A lone tryptophan stands out among the charged and aliphatic side chains of this binding site. It belongs to an archaeal DUF309 domain-containing protein, our target, and shares a mostly helical surface with acidic residues, histidines and a group of arginines. The binder is a 68-residue minibinder. Every interface here is a computer model, and every effect on binding is predicted from such models rather than measured.

The target sequence: MAPLGMSDDELWRAALRHHNACDYHEAHELFEDLWLELGNRADKDIVQALAQADALAVHLETGNLRAAQRLMRQLPQLAAALPDAWRGAELRPLREWVGTVGATIPPQGDVPPAERRPPPSIGERSG

The starting binder: MSRAARLLEEARAAVPFARGRPRRLLRVVIREIEGDEDPDEEVESYTPSRLLRIERIVREARERRRAA

Backbone model:
């Protein structure tokens, strides 16, 4: 759990920082913490997609194909609904990564995914 | 008793003694296990850090229960 008293904005910035440092375990926990704090369903769905994308990154790193397959029951729909930008961050590259990598994960069985590259960094929206 | 059944029992017992975000996470975990047709596979799909976090929350709730 993130430290007591962190605002939503502080959780958001910390989660992005860890994601961009390729610390997907910590980023996953921070996005989940933010998801638990938010009250708005649309915002919760955005953050849930980010938390699950980082969980997918963890499972691909560790070779846990079954866990990745279970994420693919919800993650494609959540990721497809991501806006191009949210809270000042560009999300289209992550949406595209989930679609690309996810398409190579068989829905069941032991065949490894054909694509295993890590997720892209989440960049600041220019302007 | 299966792993999911044990976790469900532990989470349910912990909820009354958990607060804030920890309590909300326990409720999410309970819903995930109760709502899944294959709850053992669902629990096996948690990241290692999520499992450790759940175990810590359950332990802290037990400590609060004993102190009450």

In the starting model, the binder's second helix lies against the target's Trp35, Leu36 and Glu37. Its third helix faces the target's Arg70 and Arg73, the following loop reaches His28 and Ala55, and its fourth helix offers arginines to Glu32 and Asp33. Each design is one binder edit made on the current lead, which at first is the starting binder.

We begin by examining binding for the R24E variant, and the predicted result is a large loss relative to the current lead. Binder Arg24, in the second helix, forms a salt bridge with the target's Glu37 and a hydrogen bond to the backbone of Leu36. Glutamate keeps neither and merely rests against Leu36. The likely cost is the loss of these polar links, perhaps worsened by placing one acid near another.

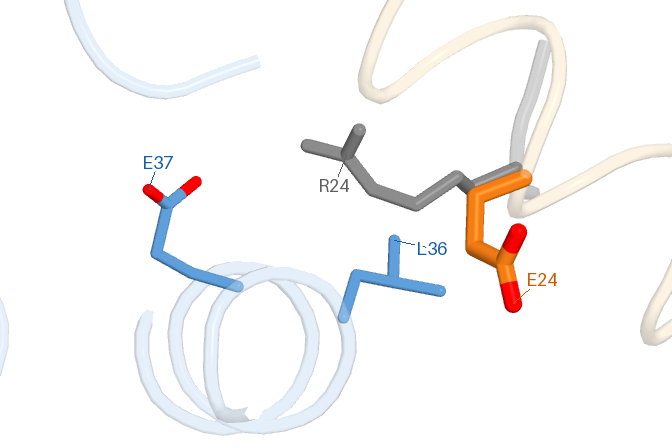
R24E beside target Leu36 and Glu37, with the old side chain in gray, the new one in orange and target residues in blue. Only one of the repeated predictions is pictured each time, with dashes for its possible hydrogen bonds; a bond that most other predictions lack is treated as absent in the text.

The binder bearing S45D is predicted to fall far short of the current lead. Ser45, in the binder's third helix, sits against the target's Ala67 and Arg70 and makes a backbone hydrogen bond to His59. With aspartate, the model cannot place the binder reliably, so there are no new contacts to read. An acid near an arginine might seem attractive, but this spot may be too confined for a larger, charged group.

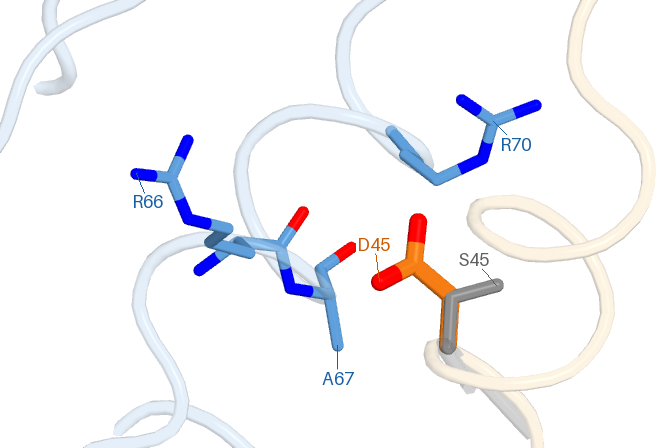
S45D laid onto the earlier design's pose, near target Arg66, Ala67 and Arg70.

Next comes P22G, and the predicted outcome is a loss of affinity. Pro22, in the binder's second helix, leans on the target's Met1. Glycine hardly reaches that methionine, and binder Arg53 loses its contact with it too. Proline supplies both a nonpolar ring and a restrained backbone, and giving up either could account for the decline.

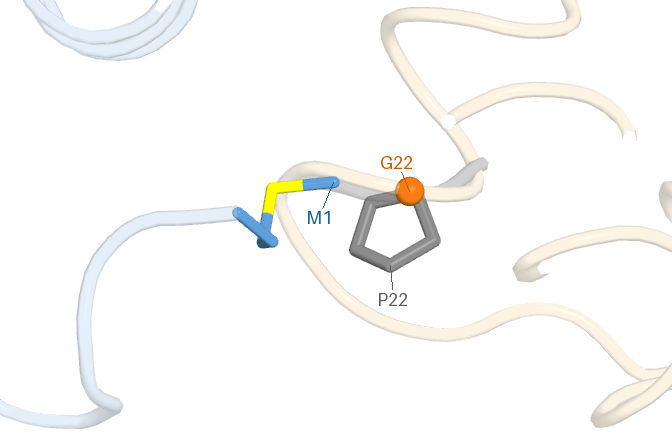
P22G next to target Met1.

With R24T, predicted binding comes out much weaker than for the current lead. Arginine's links to the target's Glu37 and Leu36 give way to a complex too uncertain to interpret. Threonine is neutral, so charge repulsion cannot explain both results at this position. What threonine and glutamate both lack is arginine's reach and positive charge, which is probably what matters.

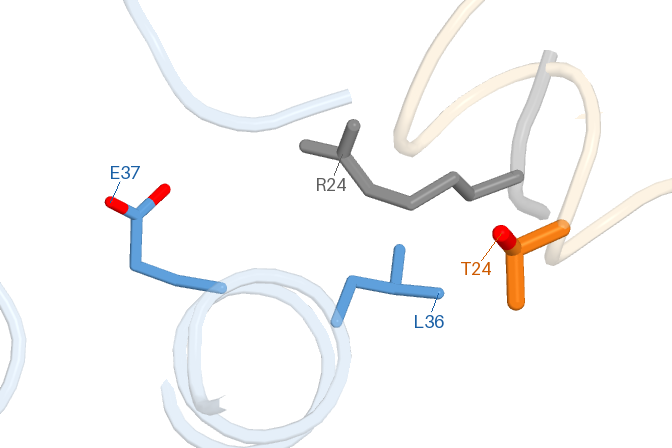
R24T with target Leu36 and Glu37.

The S49F variant is expected to be a far weaker binder than the current lead. Ser49, in the binder's fourth helix, only grazes the target's His25 and Glu29, and phenylalanine does little more, brushing those two and Glu26. Elsewhere, binder Arg21 loses its contact with the target's Met1, and binder Glu42 its salt bridge with Arg73. The ring seems to unsettle the interface without finding a pocket of its own.

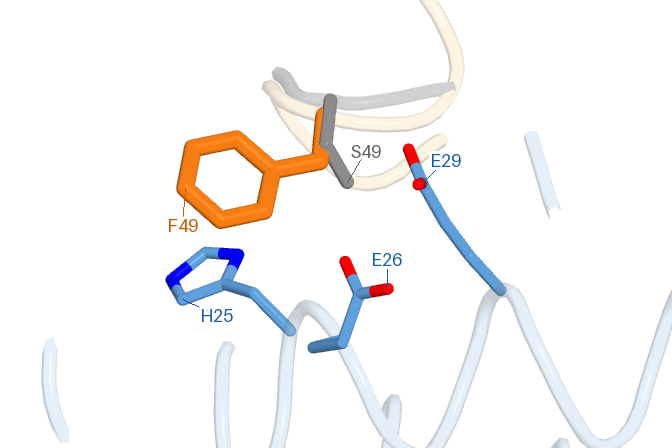
S49F near target His25, Glu26 and Glu29.

When binding is examined for R50N, the predicted result is a steep drop from the current lead. Arg50, also in the binder's fourth helix, makes a salt bridge with the target's Glu32. The asparagine variant yields no dependable binding arrangement. Asparagine is shorter and uncharged, so the missing ion pair is a plausible cause.

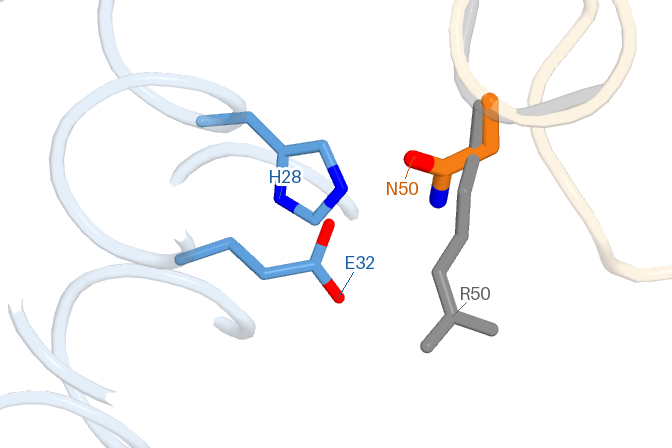
R50N laid onto the earlier design's pose, beside target His28 and Glu32.

The binder bearing R21H is predicted to perform much worse than the current lead. Arg21, in the binder's second helix, forms salt bridges with the target's Asp33 and Glu37, hydrogen-bonds to the backbone of Ala2, and lies against Met1 and Leu36. With histidine, the position of the binder becomes uncertain. Although often classed as basic, histidine is mostly uncharged at neutral pH, and it is probably too short to span these partners.

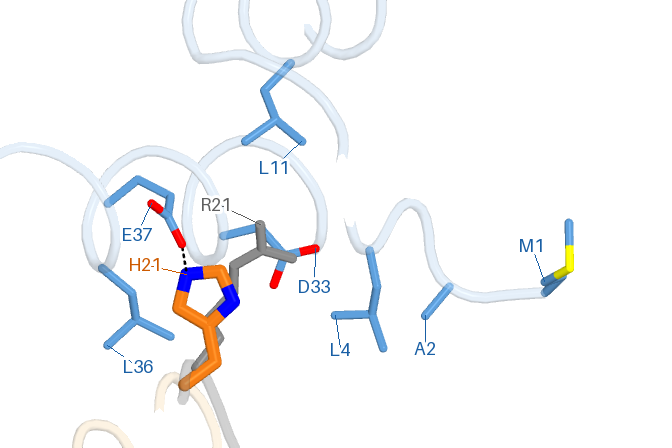
R21H among target residues including Met1, Ala2, Asp33, Leu36 and Glu37.

Now take V28I, for which the prediction is a large loss of affinity. Val28, further along the binder's second helix, rests on the target's Trp35. Isoleucine adds just one carbon, yet no trustworthy pose emerges. A fit against the indole ring with no room to spare is one possibility, but the contacts do not establish the cause.

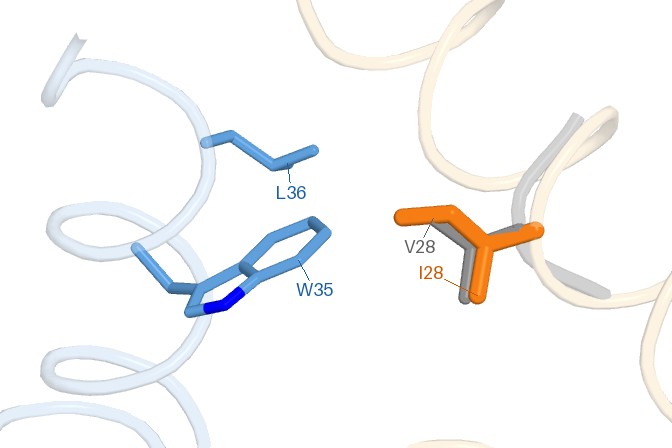
V28I beside target Trp35 and Leu36.

With E42L, predicted binding comes out much stronger than for the current lead. Glu42, in the binder's third helix, forms salt bridges with the target's Arg70 and Arg73, whereas leucine lies against Arg70. Its neighbors adjust: binder Glu41 exchanges its packing on Arg70 for a salt bridge, Ser45 loses contact with Arg70, and Asp36 loses its bridge to Arg73. Why might giving up ion pairs help? Exposed salt bridges often contribute little because water competes for the charges, and arginine has a hydrocarbon stem that leucine can cover while another acid serves the charged tip. This design becomes the current lead.

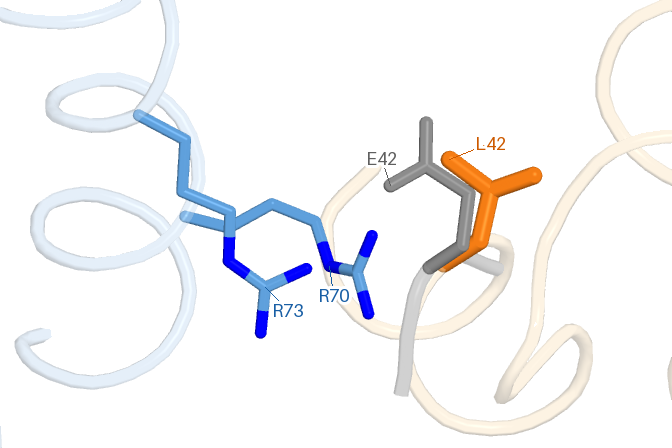
E42L with target Arg70 and Arg73.

The S49F variant, now built on the binder carrying Leu42, is predicted to bind far more weakly than the current lead. In this lead, binder Ser49 touches the target's His25 and hydrogen-bonds to Glu29. Phenylalanine keeps the His25 contact but has no hydroxyl for the hydrogen bond. Binder Arg21 also loses its salt bridge with the target's Asp33, and binder Thr47 its contact with Val58. In both backgrounds distant contacts suffer, which suggests that bulk here disturbs how the whole binder sits.

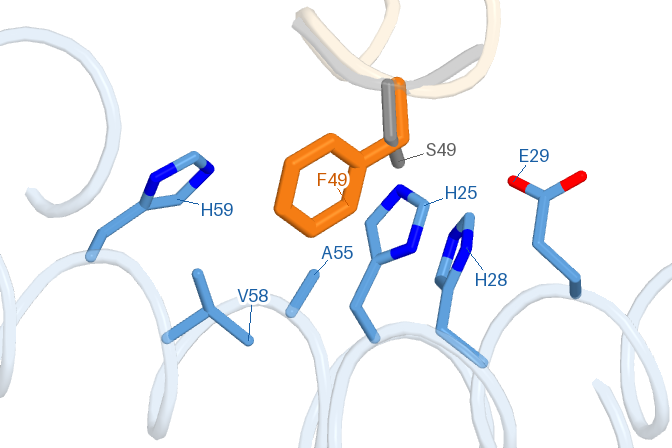
S49F with the old binder laid onto the new pose, near target residues including His25, His28 and Glu29.

Examining binding for R50Y gives a large predicted loss against the current lead. Tyrosine gives up the salt bridge from binder Arg50 to the target's Glu32 and only skims His28 and Glu29. The bridge from binder Arg21 to Asp33 disappears as well. Neither a small amide nor a large aromatic ring stands in for arginine, so its positive charge is the likely requirement.

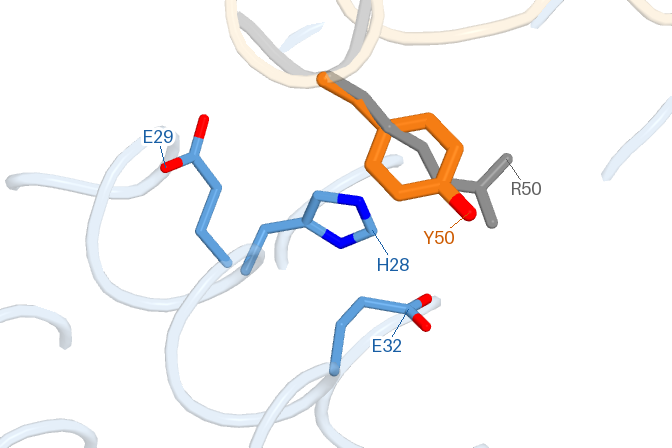
R50Y near target His28, Glu29 and Glu32.

The binder bearing T47I is predicted to outperform the current lead. Thr47, in the loop between the binder's third and fourth helices, contacts the target's Ala55 and Val58. Isoleucine keeps these and also reaches His25, His28 and His59. Binder Pro48 now meets His25, Ser49 moves its hydrogen bond from Glu29 to His25, and Leu25 gains contact with the target's Glu32. Isoleucine is branched like threonine but larger and wholly nonpolar, so it probably fills this histidine-lined hollow better. The current lead now carries both E42L and T47I.

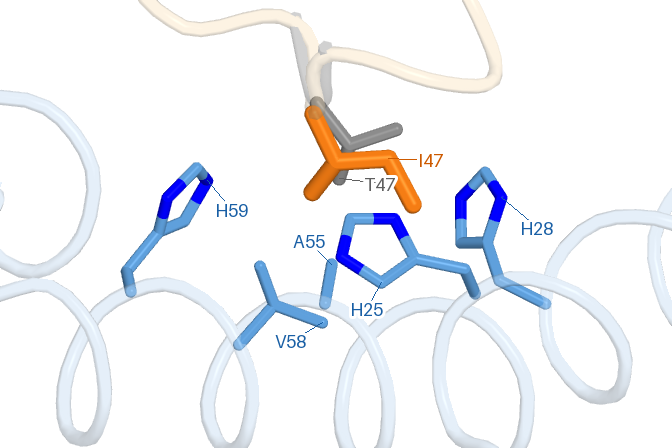
T47I among target His25, His28, Ala55, Val58 and His59.

For L25F, the predicted outcome is essentially no change in affinity. In the binder's second helix, leucine and phenylalanine both lie against the target's Glu32 and Leu36. Binder Arg56 gains a salt bridge with the target's Glu29, but the binder's own Glu32 comes close to the target's like-charged Glu32, and binder Arg50 loses contact with His28. These shifts may roughly cancel, and the lead keeps its leucine.

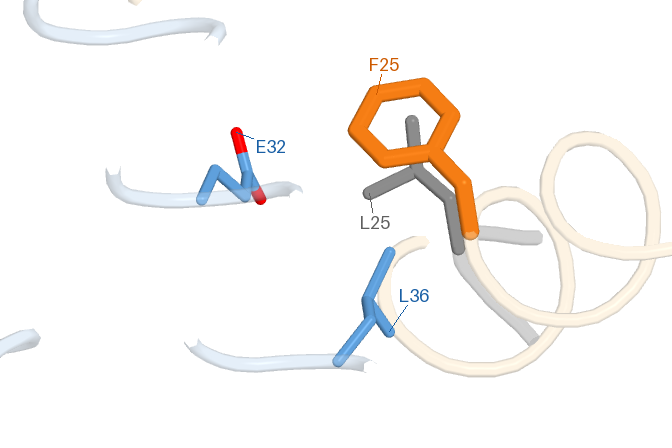
L25F against target Glu32 and Leu36.

With E41D, predicted binding comes out about equal to that of the current lead. In that lead, Glu41 of the binder's third helix lies along the target's Arg70 and forms salt bridges with Arg70 and Arg73. The shorter aspartate pairs with Arg66 and Arg70 instead. This cluster of flexible arginines apparently offers a partner to an acid of either length. Glu41 stays.

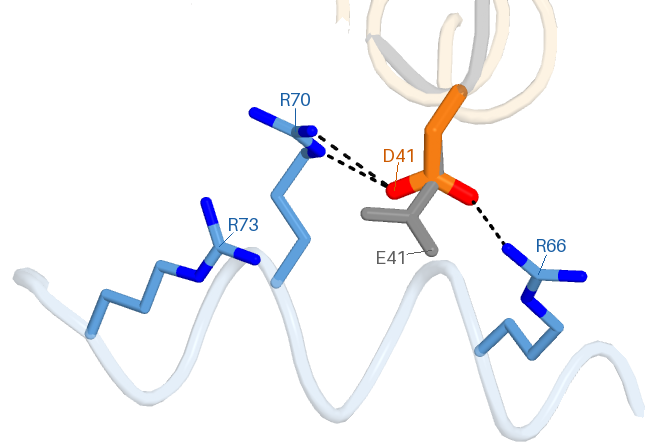
E41D with target Arg66, Arg70 and Arg73.

The I47R variant is expected to be a much weaker binder than the current lead. Binder Ile47 nestles among the target's His25, His28, Ala55, Val58 and His59, and with arginine in its place the model finds no convincing way to seat the binder. Extra size alone is evidently not enough. A hollow that favors isoleucine over threonine probably has little room or compensation for a long, charged side chain.

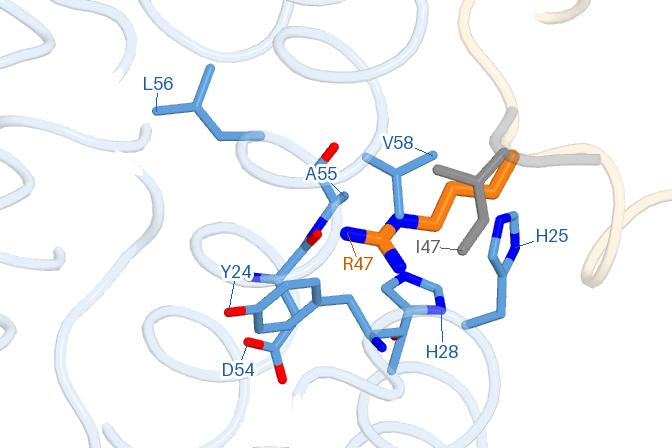
I47R laid onto the earlier design's pose, near target residues including His25, His28, Ala55 and Val58.

Binding is examined for I57V, and the predicted result is parity with the current lead. Ile57, in the binder's fourth helix, is at the very fringe of the target's Met1, as is the valine that replaces it. Binder Leu25 loses contact with the target's Glu32, at no evident cost. The position seems too peripheral for one carbon to matter, and the edit is not kept.

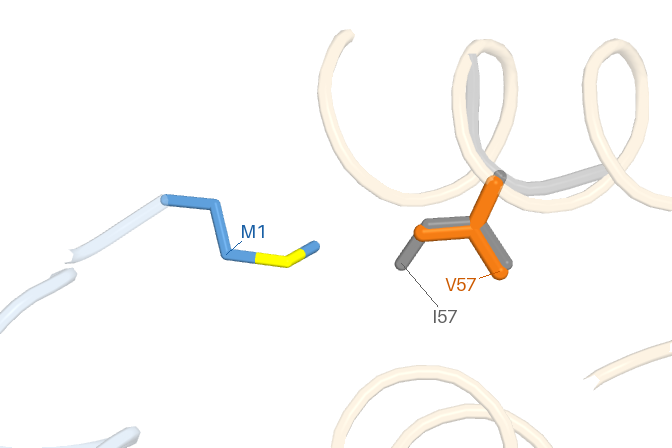
I57V near target Met1.

The best design overall is therefore the starting binder with E42L and T47I. It is predicted to bind far better than the start, and its interface is modelled with confidence.

Its sequence: MSRAARLLEEARAAVPFARGRPRRLLRVVIREIEGDEDPDELVESYIPSRLLRIERIVREARERRRAA

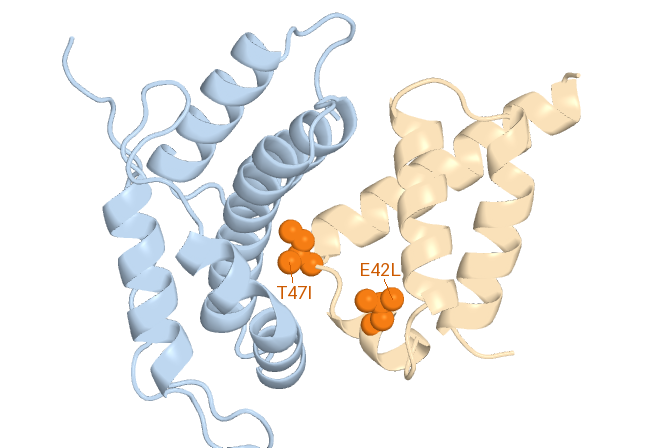
The whole final complex, with the target in pale blue, the binder in pale orange and the side chains changed by E42L and T47I as orange spheres.

What does this target want from a binder? Along its acidic stretch, the predictions favor long, positive side chains: binder Arg21 facing the target's Asp33 and Glu37, Arg24 facing Glu37, and Arg50 facing Glu32. Binder Arg53 also pairs with Glu29, Glu32 and Asp33, though no edit tests it. The predictions favor nonpolar side chains of the right size at binder position 47, with isoleucine in the hollow by the target's His28, Ala55 and Val58, and at position 42, with leucine against Arg70 and an acid of either length next door at 41. They also favor keeping binder Val28 on the target's Trp35, Pro22 on Met1, and small serines at 45 and 49, while position 25 accepts leucine or phenylalanine and position 57 isoleucine or valine. The changes they disfavor are replacing the arginines at 21, 24 or 50, putting aspartate at 45 or arginine at 47, adding bulk at 28 or 49, and trading Pro22 for glycine.